The target is a bacterial excisionase family DNA binding protein, with this sequence: MSDELEVEPPQPVVNETPYAFSIENAALYTGSSVWEIRDALRRGDLTPSYRGTKIRIKRSELEAWVDAMPNERL

The starting antibody Fv, numbered sequentially along each chain, is: VH: QVQLQQSGGGSVKPGGSLKLSCSASGFSIRGFNMSWVRQTPEKRLEWVASMFVDGDPDYPDTVKGRFTISRDTVKNIVYLQMSSLRSEDTAMYYCVRILTGSRYWGQGTTVTVSS VL: DVLLTQTPLSLPVSLGEQASISCRSSQSLLLSNGDQSLEWYLQKPGQSPKLLIYKASKRASGVPDRFSGSGSGTDFTLKISRVEAEDLGIYYCFQHYKPPYTFGGGTKLEIK

Here is the predicted structure of the unmutated complex.
Amino acid sequence: MSDELEVEPPQPVVNETPYAFSIENAALYTGSSVWEIRDALRRGDLTPSYRGTKIRIKRSELEAWVDAMPNERL
Amino acid sequence: QVQLQQSGGGSVKPGGSLKLSCSASGFSIRGFNMSWVRQTPEKRLEWVASMFVDGDPDYPDTVKGRFTISRDTVKNIVYLQMSSLRSEDTAMYYCVRILTGSRYWGQGTTVTVSS
Amino acid sequence: DVLLTQTPLSLPVSLGEQASISCRSSQSLLLSNGDQSLEWYLQKPGQSPKLLIYKASKRASGVPDRFSGSGSGTDFTLKISRVEAEDLGIYYCFQHYKPPYTFGGGTKLEIK
């Protein structure tokens, strides 16, 4: 019963950073919260791309956004 | 070339309705936060609606429940449906594309609400 | 709600003089990421408003370097180092910190 149901295939080892990220993966990639990514989108600090109806964020956009963060504590 | 062409304004009596249109060319509205901002006859500027890239709208309490922002991403048009209009809604209404460091404003559409 | 108070309401200047316009916020506009969520706009007669300064101090594209913004938290200033005739109009500050997003009441820059 359960044995045949739970065999997962091995996941491929991904050695390359994706060109674009979901909101959730953008948060993981940058060490940000999902809320922070959504807030940046709503302010226009991040520009989305789309796959179908789903929001994607290009890596170049996301890295530029991270690079603009302050270097010192406020 | 980026353009925001507005239409749908006019004169109505209190309690009336109007639907403003903002037709975009040179870019897809789907990828941008879009807002409506109005300017009163006294030259005060007021934010009245936003449609965010995630598809959510937002409004100040002064228009919430009476105004609805919507968009047609196929026709590339942003709308402002205005209902239960009051004399204080008399203003020039601007459609605005929002991006950090950039604001692109439409030409404005006049709405007059008077007896 | 965030209230923005601009001073002065009217600012007569001579061409070539410096102009300074103040915007005071009823609460801090500092976002958690360190940005000051304050913008400055100029509306020339017969035109829609145009963005001059965003994030309190950054000039928008095409804005001459005689325009500068400064300040933090609740107190913000727009300076024009040498006023030119094309700078005449109404200046507004705007907060994009939290809804409802609000504008200041405006400062009219006019020639003496």

All structures and binding effects here are model predictions and may differ from what experiments would show.

Should heavy-chain Arg30Trp with light-chain Tyr97Asp be considered a gain-of-binding mutant?

Result: No, it is predicted to lose binding. In the starting design, heavy-chain Arg30 in CDR-H1 lies against target Tyr50, bonds to it through its own backbone, and hydrogen-bonds to the backbone of target Gly52. Light-chain Tyr97 in CDR-L3 makes a backbone hydrogen bond to target Arg43. The mutant cannot be placed reliably, so neither mutation can be singled out. The start remains the working design.

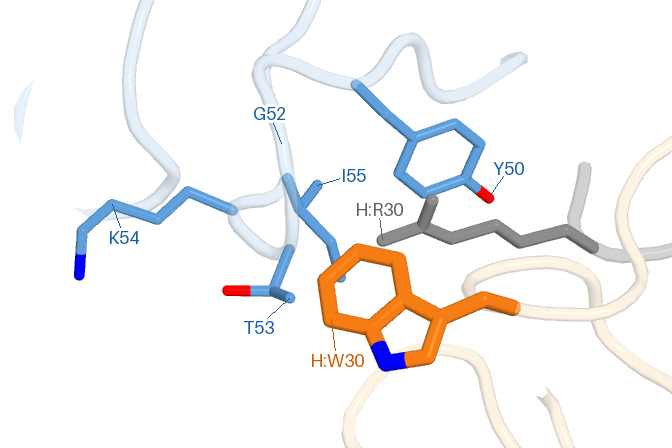
Heavy-chain Arg30Trp near target Tyr50 and Gly52, with the old side chain gray, the new one orange and target residues blue. Each close-up shows one of several predicted models, with close polar atoms joined by dashes; some don't hold up in repeat predictions, and the text doesn't count them.

Heavy-chain Gly31Gln, Phe52Tyr and Thr100Ser: keep or toss, binding-wise?

Result: Keep; predicted binding improves, and this becomes the working design. Gly31 only grazes target Pro48 and Tyr50, whereas Gln31 reaches the Pro48 backbone with a hydrogen bond. Tyr52 rests against target Arg42 as Phe52 does. In CDR-H3, Ser100 retains the backbone-to-backbone bond with target Gly44 and a hydrogen bond to Asp45, trading other bonds to their backbones for packing against Asp45. The gain belongs to the set as a whole.

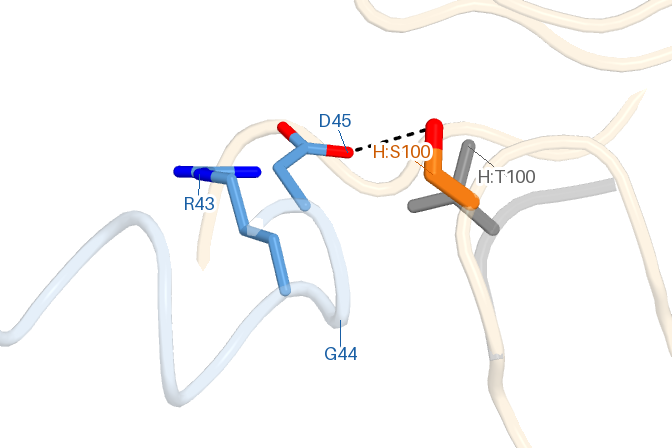
Heavy-chain Thr100Ser beside target Arg43, Gly44 and Asp45.

Would light-chain His96Ile strengthen how the binder grips the target?

Result: No, predicted binding stays roughly where it was, and His96 remains. Isoleucine gives up histidine's packing against target Arg43 but preserves the backbone hydrogen bond to it. The main chain seems to do the useful work at this CDR-L3 position.

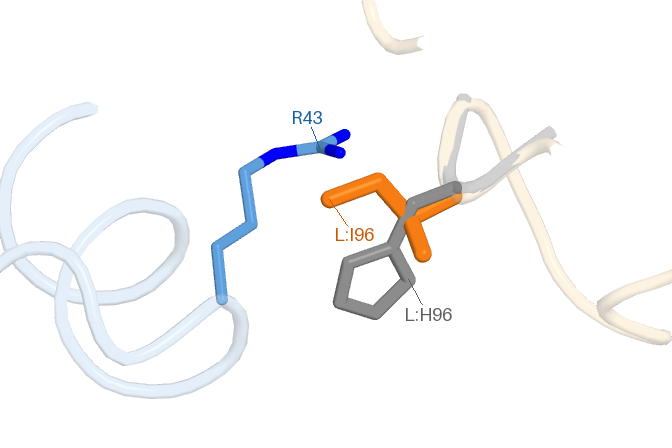
Light-chain His96Ile beside target Arg43.

Should light-chain Tyr97Phe be considered a gain-of-binding mutant?

Result: No, the modelled effect is neutral, so Tyr97 stays. Removing the hydroxyl leaves the backbone bond to target Arg43 intact, which suggests that the hydroxyl is dispensable. A new contact between light-chain Gln36 and target Leu74 brings no net benefit.

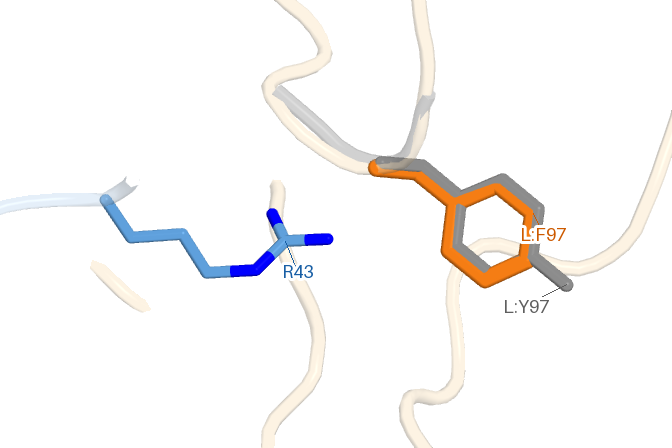
Light-chain Tyr97Phe beside target Arg43.

Heavy-chain Asp56Tyr with light-chain Ser37Arg and Tyr97Arg: keep or toss?

Result: Toss; predicted binding worsens sharply, and no dependable complex emerges. In the working design, heavy-chain Asp56 forms a salt bridge with target Arg42, while light-chain Ser37 and Tyr97 hydrogen-bond to target Arg43. Removing an acid and adding arginines beside these positive residues plausibly causes repulsion and crowding, though the mutations' shares are unknown.

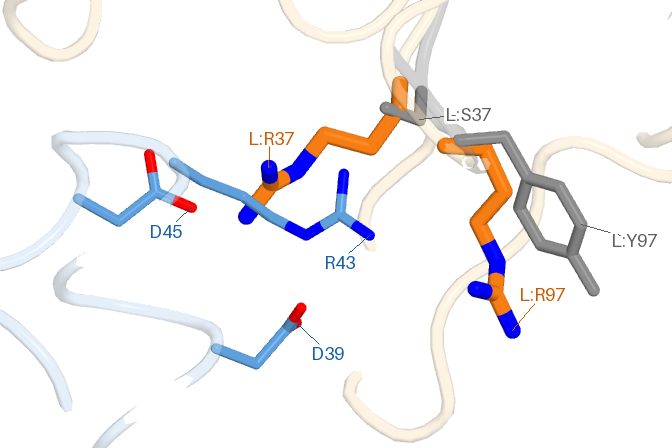
Light-chain Ser37Arg and Tyr97Arg, overlaid on the working design's pose, near target Asp39, Arg43 and Asp45.

Would heavy-chain Asn33Asp strengthen the binder's grip?

Result: No, it greatly weakens the predicted grip and is dropped. Asn33 in CDR-H1 hydrogen-bonds to the backbone of target Leu41 and Arg42 and nestles against Arg42. The mutant has no trustworthy pose to inspect, but chemistry offers a likely cause. Asparagine can donate hydrogen bonds to backbone carbonyls, while aspartate would face them with a negative charge and no donor.

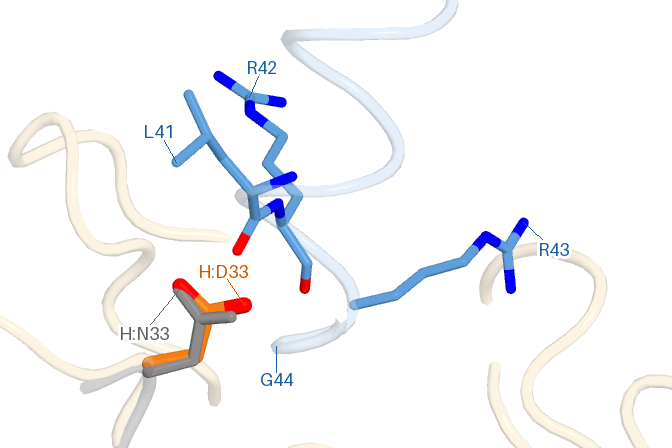
Heavy-chain Asn33Asp, overlaid on the working design's pose, near target Leu41 and Arg42.

Should light-chain Asn33Thr be considered a gain-of-binding mutant?

Result: Yes, it gains predicted binding and becomes the working design. This CDR-L1 asparagine merely brushes target Pro70, whereas threonine, with its methyl group, settles against target Met69. Light-chain Ser32 also gains a hydrogen bond to target Glu36, and light-chain Lys58 gains one to the backbone of target Ala68. The benefit may therefore come from better seating of the light chain as well as local packing.

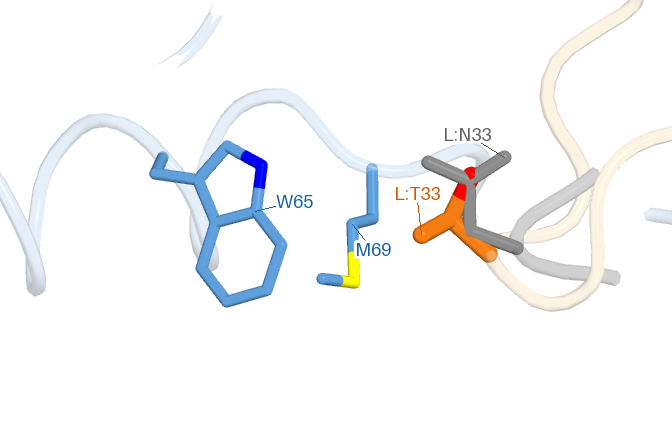
Light-chain Asn33Thr near target Trp65 and Met69.

Light-chain Leu31Phe: keep or toss, binding-wise?

Result: Toss; computed binding is much worse. Leu31 in CDR-L1 leans on target Arg43, and phenylalanine extends that contact to Asp39. However, light-chain Ser32 loses its bond to target Glu36, light-chain Thr33 leaves Met69, and heavy-chain Ser100 stops packing against Asp45. The larger ring appears to make room for itself by displacing useful contacts.

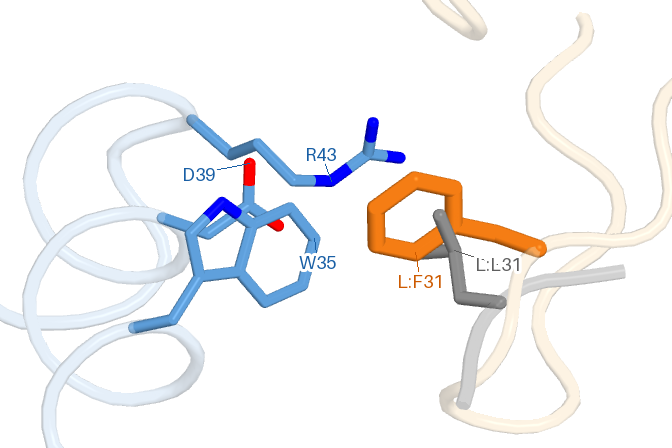
Light-chain Leu31Phe near target Trp35, Asp39 and Arg43.

Would heavy-chain Ser100Arg with light-chain Thr33Val tighten the grip?

Result: No, predicted binding hardly moves, and neither is adopted. Heavy-chain Arg100 keeps the backbone bond with target Gly44, still contacts Asp45, now bonding to its backbone, and reaches Glu61 with a salt bridge. Light-chain Val33 loses threonine's packing against target Met69 and only skims the area. A gain and a loss may cancel, or both may be unimportant.

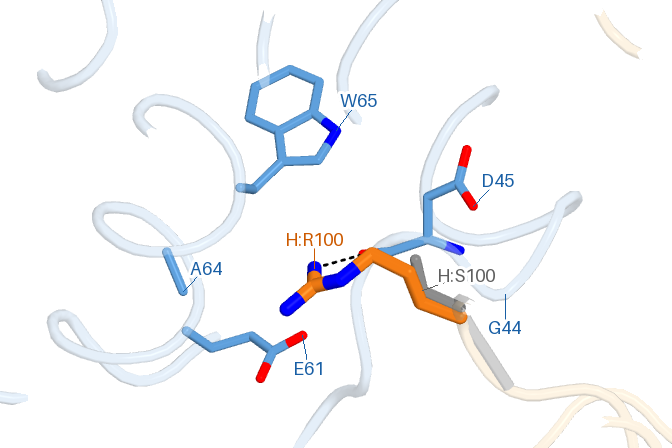
Heavy-chain Ser100Arg near target Gly44, Asp45 and Glu61.

Should heavy-chain Asp56Leu be considered a gain-of-binding mutant?

Result: No, predicted binding is neutral, so Asp56 stays. Leucine replaces the salt bridge to target Arg42 with a glancing contact, at no evident cost. Heavy-chain Asp54, nearby in CDR-H2, also pairs with Arg42 and may be enough.

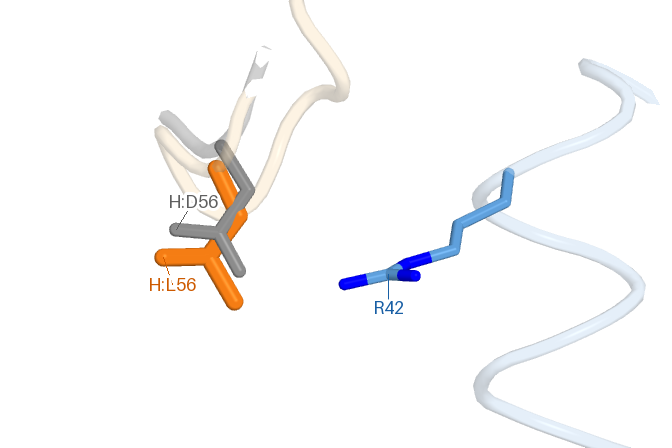
Heavy-chain Asp56Leu beside target Arg42.

Heavy-chain Phe32Tyr and Leu99Val with light-chain Gly34Val: keep or toss?

Result: Toss; modelled binding worsens. Heavy-chain Tyr32 gains packing against target Thr47, where phenylalanine has no consistent contact, while heavy-chain position 99 and light-chain position 34 remain marginal. Light-chain Leu30 picks up target Leu74, but light-chain Leu31, Ser32 and Thr33 lose their respective holds on Arg43, Glu36 and Met69. Replacing a flexible glycine with branched valine could distort CDR-L1, although this mutant does not isolate that effect.

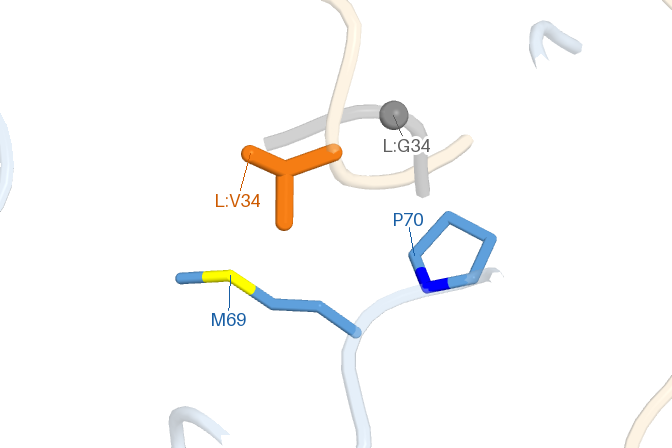
Light-chain Gly34Val near target Met69 and Pro70.

Would heavy-chain Arg30Asn and Ser100Gln strengthen the hold on the target?

Result: No, the predicted hold weakens, and both are discarded. The shorter Asn30 keeps the backbone bond to target Tyr50 but loses arginine's packing there and its bond to Gly52. Gln100 keeps the Gly44 bond and lies against Asp45 without hydrogen-bonding to it. Heavy-chain Gln31 also loses its bond to target Pro48, so the damage may lie at either mutated site or both.

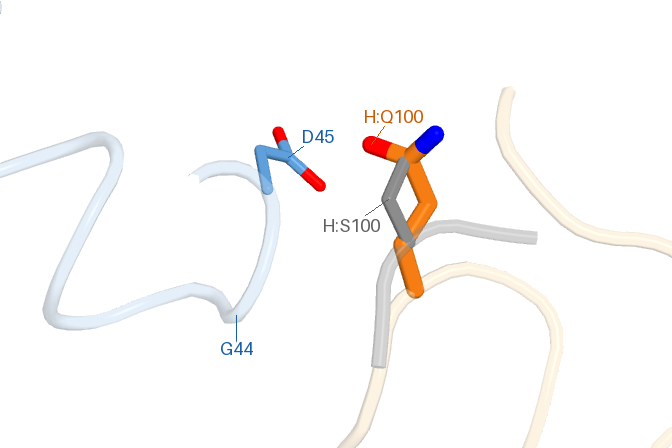
Heavy-chain Ser100Gln beside target Gly44 and Asp45.

Should heavy-chain Ser100His be considered a gain-of-binding mutant?

Result: No, its computed effect is neutral, and Ser100 is retained. Like glutamine, histidine preserves the backbone bond with target Gly44 and the packing against Asp45 while losing the hydrogen bond to Asp45. That bond thus seems expendable, which points toward Arg30Asn as the likelier culprit in the previous mutant, without proving it.

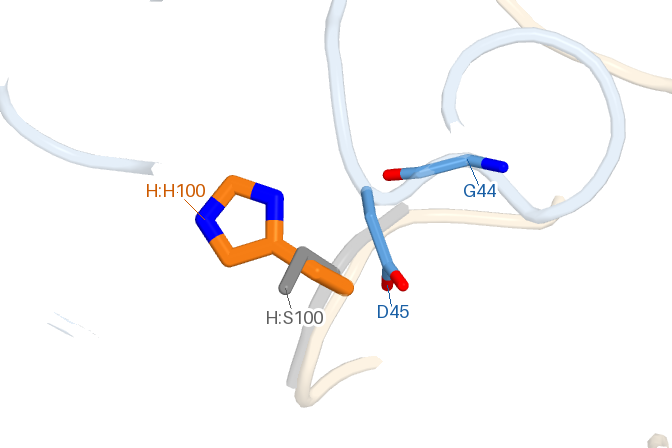
Heavy-chain Ser100His beside target Gly44 and Asp45.

Light-chain Lys58Phe: keep or toss, binding-wise?

Result: Toss; predicted binding worsens. Lys58 in CDR-L2 hydrogen-bonds to the backbone of target Ala68, whereas phenylalanine has no donor on its side chain and finds no lasting contact. Light-chain Thr33 also comes away from target Met69, and a new contact between light-chain Leu30 and target Leu74 does not compensate. The cost may reflect this wider shift as much as the lost bond.

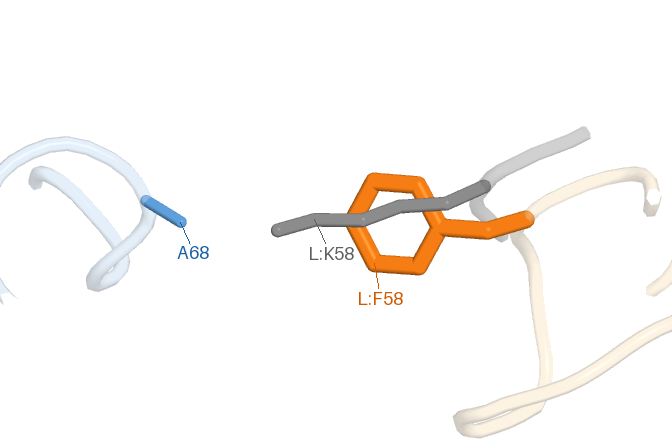
Light-chain Lys58Phe near target Ala68.

Would light-chain Asp35Phe strengthen how the binder grips the target?

Result: Yes, it strengthens predicted binding and becomes the working design. Asp35 in CDR-L1 puts a negative charge close to target Asp45. Phenylalanine removes that pairing and lays its ring against target Trp65, Ala68, Met69 and Pro70. Relieving repulsion and covering this hydrophobic patch probably both help, enough to outweigh the loss of the bond from light-chain Lys58 to Ala68.

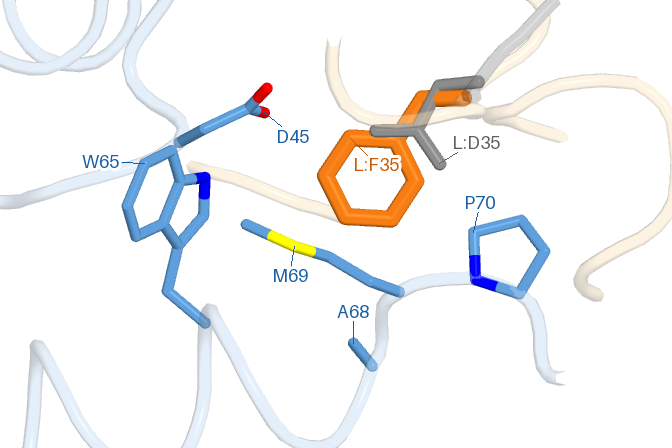
Light-chain Asp35Phe among target Asp45, Trp65, Ala68, Met69 and Pro70.

Should heavy-chain Val53Pro with Leu99Lys be considered a gain-of-binding mutant?

Result: Yes, it gains binding in the model, and both mutations enter the working design. The contacts do not explain why. Pro53 keeps valine's packing against target Pro48 and its backbone bond to Tyr50 but loses Leu41, while Lys99, like leucine, only grazes target Gly44 and Thr47. Heavy-chain Asn33 even loses its bond to Leu41 and its packing against Arg42. Proline may stiffen CDR-H2 in a useful shape, but that is conjecture.

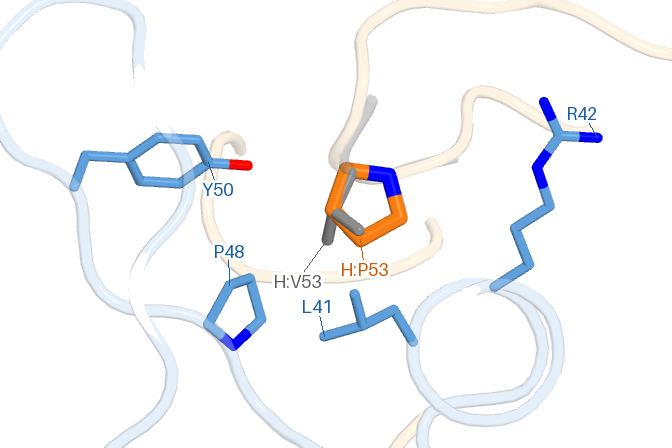
Heavy-chain Val53Pro near target Leu41, Arg42, Pro48 and Tyr50.

Light-chain Phe35Trp and Lys55His: keep or toss?

Result: Either; predicted binding is essentially unaffected, so the working design stands. Trp35 covers the same hydrophobic patch, extends to target Asp45 and hydrogen-bonds to the Ala68 backbone. Heavy-chain Lys99 also gains a bond to target Thr47. Meanwhile, His55 in CDR-L2 gives up lysine's salt bridge with Asp45, which may offset those additions.

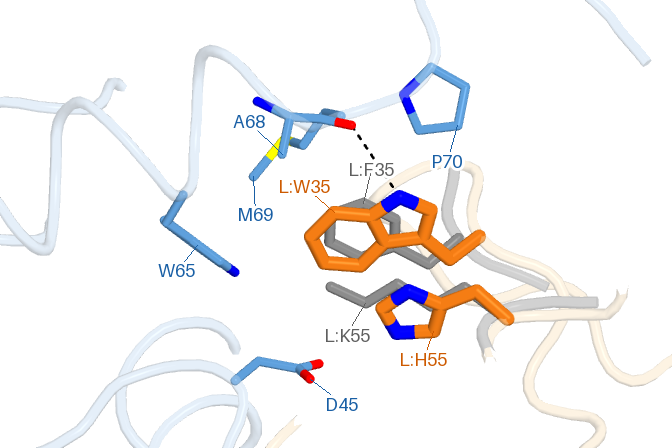
Light-chain Phe35Trp and Lys55His near target Asp45, Trp65, Ala68, Met69 and Pro70.

Would heavy-chain Asn33Ser strengthen the binder's grip?

Result: No, the expected grip stays about the same, and Asn33 is kept. Serine preserves the hydrogen bond to the backbone of target Arg42, although the bonds from heavy-chain Gln31 to target Pro48 and from light-chain Ser37 to target Arg43 lapse. Set beside the earlier aspartate mutant, this suggests that the site needs a neutral hydrogen-bond donor more than asparagine itself.

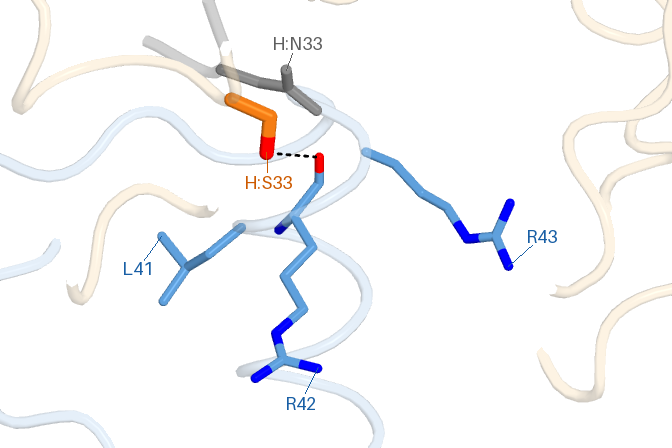
Heavy-chain Asn33Ser near target Leu41, Arg42 and Arg43.

The best design overall carries heavy-chain Gly31Gln, Phe52Tyr, Val53Pro, Leu99Lys and Thr100Ser with light-chain Asn33Thr and Asp35Phe. It is predicted to bind far better than the start, with a confidently modelled interface. Its sequence is: VH: QVQLQQSGGGSVKPGGSLKLSCSASGFSIRQFNMSWVRQTPEKRLEWVASMYPDGDPDYPDTVKGRFTISRDTVKNIVYLQMSSLRSEDTAMYYCVRIKSGSRYWGQGTTVTVSS VL: DVLLTQTPLSLPVSLGEQASISCRSSQSLLLSTGFQSLEWYLQKPGQSPKLLIYKASKRASGVPDRFSGSGSGTDFTLKISRVEAEDLGIYYCFQHYKPPYTFGGGTKLEIK

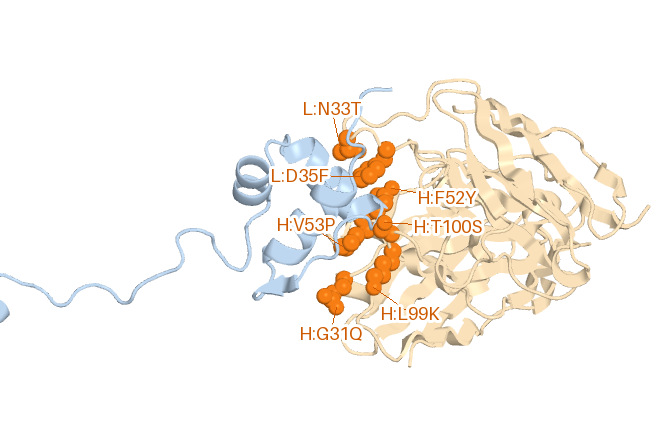
The whole final complex, with the target pale blue, the binder pale orange and side chains that differ from the start as orange spheres.

The predictions favor a binder that wraps the target's helix end at Arg42 and Arg43 and the loop that follows. Around Arg42, they favor a small neutral donor at heavy-chain 33, an aromatic ring at 52 and an acid nearby, with Asp56 replaceable while Asp54 is present. Arg43 is held by light-chain Leu31, Ser37 and the backbone of positions 96 and 97. Heavy-chain 100 bonds to target Gly44 through its backbone and tolerates varied side chains, while light-chain Lys55 complements target Asp45.

On one flank, the predictions favor the long reach of heavy-chain Arg30 along target Tyr50, supported by Gln31 and Pro53 at target Pro48, though none is tested alone. On the other, they favor covering the target's Trp65, Ala68, Met69 and Pro70 patch with an aromatic ring at light-chain 35 and a compact threonine at light-chain 33.

They disfavor acids at heavy-chain 33 and light-chain 35, phenylalanine at light-chain 31 or 58, and, less certainly, added positive charge beside target Arg43. Above all, they argue against mutations that gain a local contact while pulling CDR-L1 away from target Glu36 and Met69.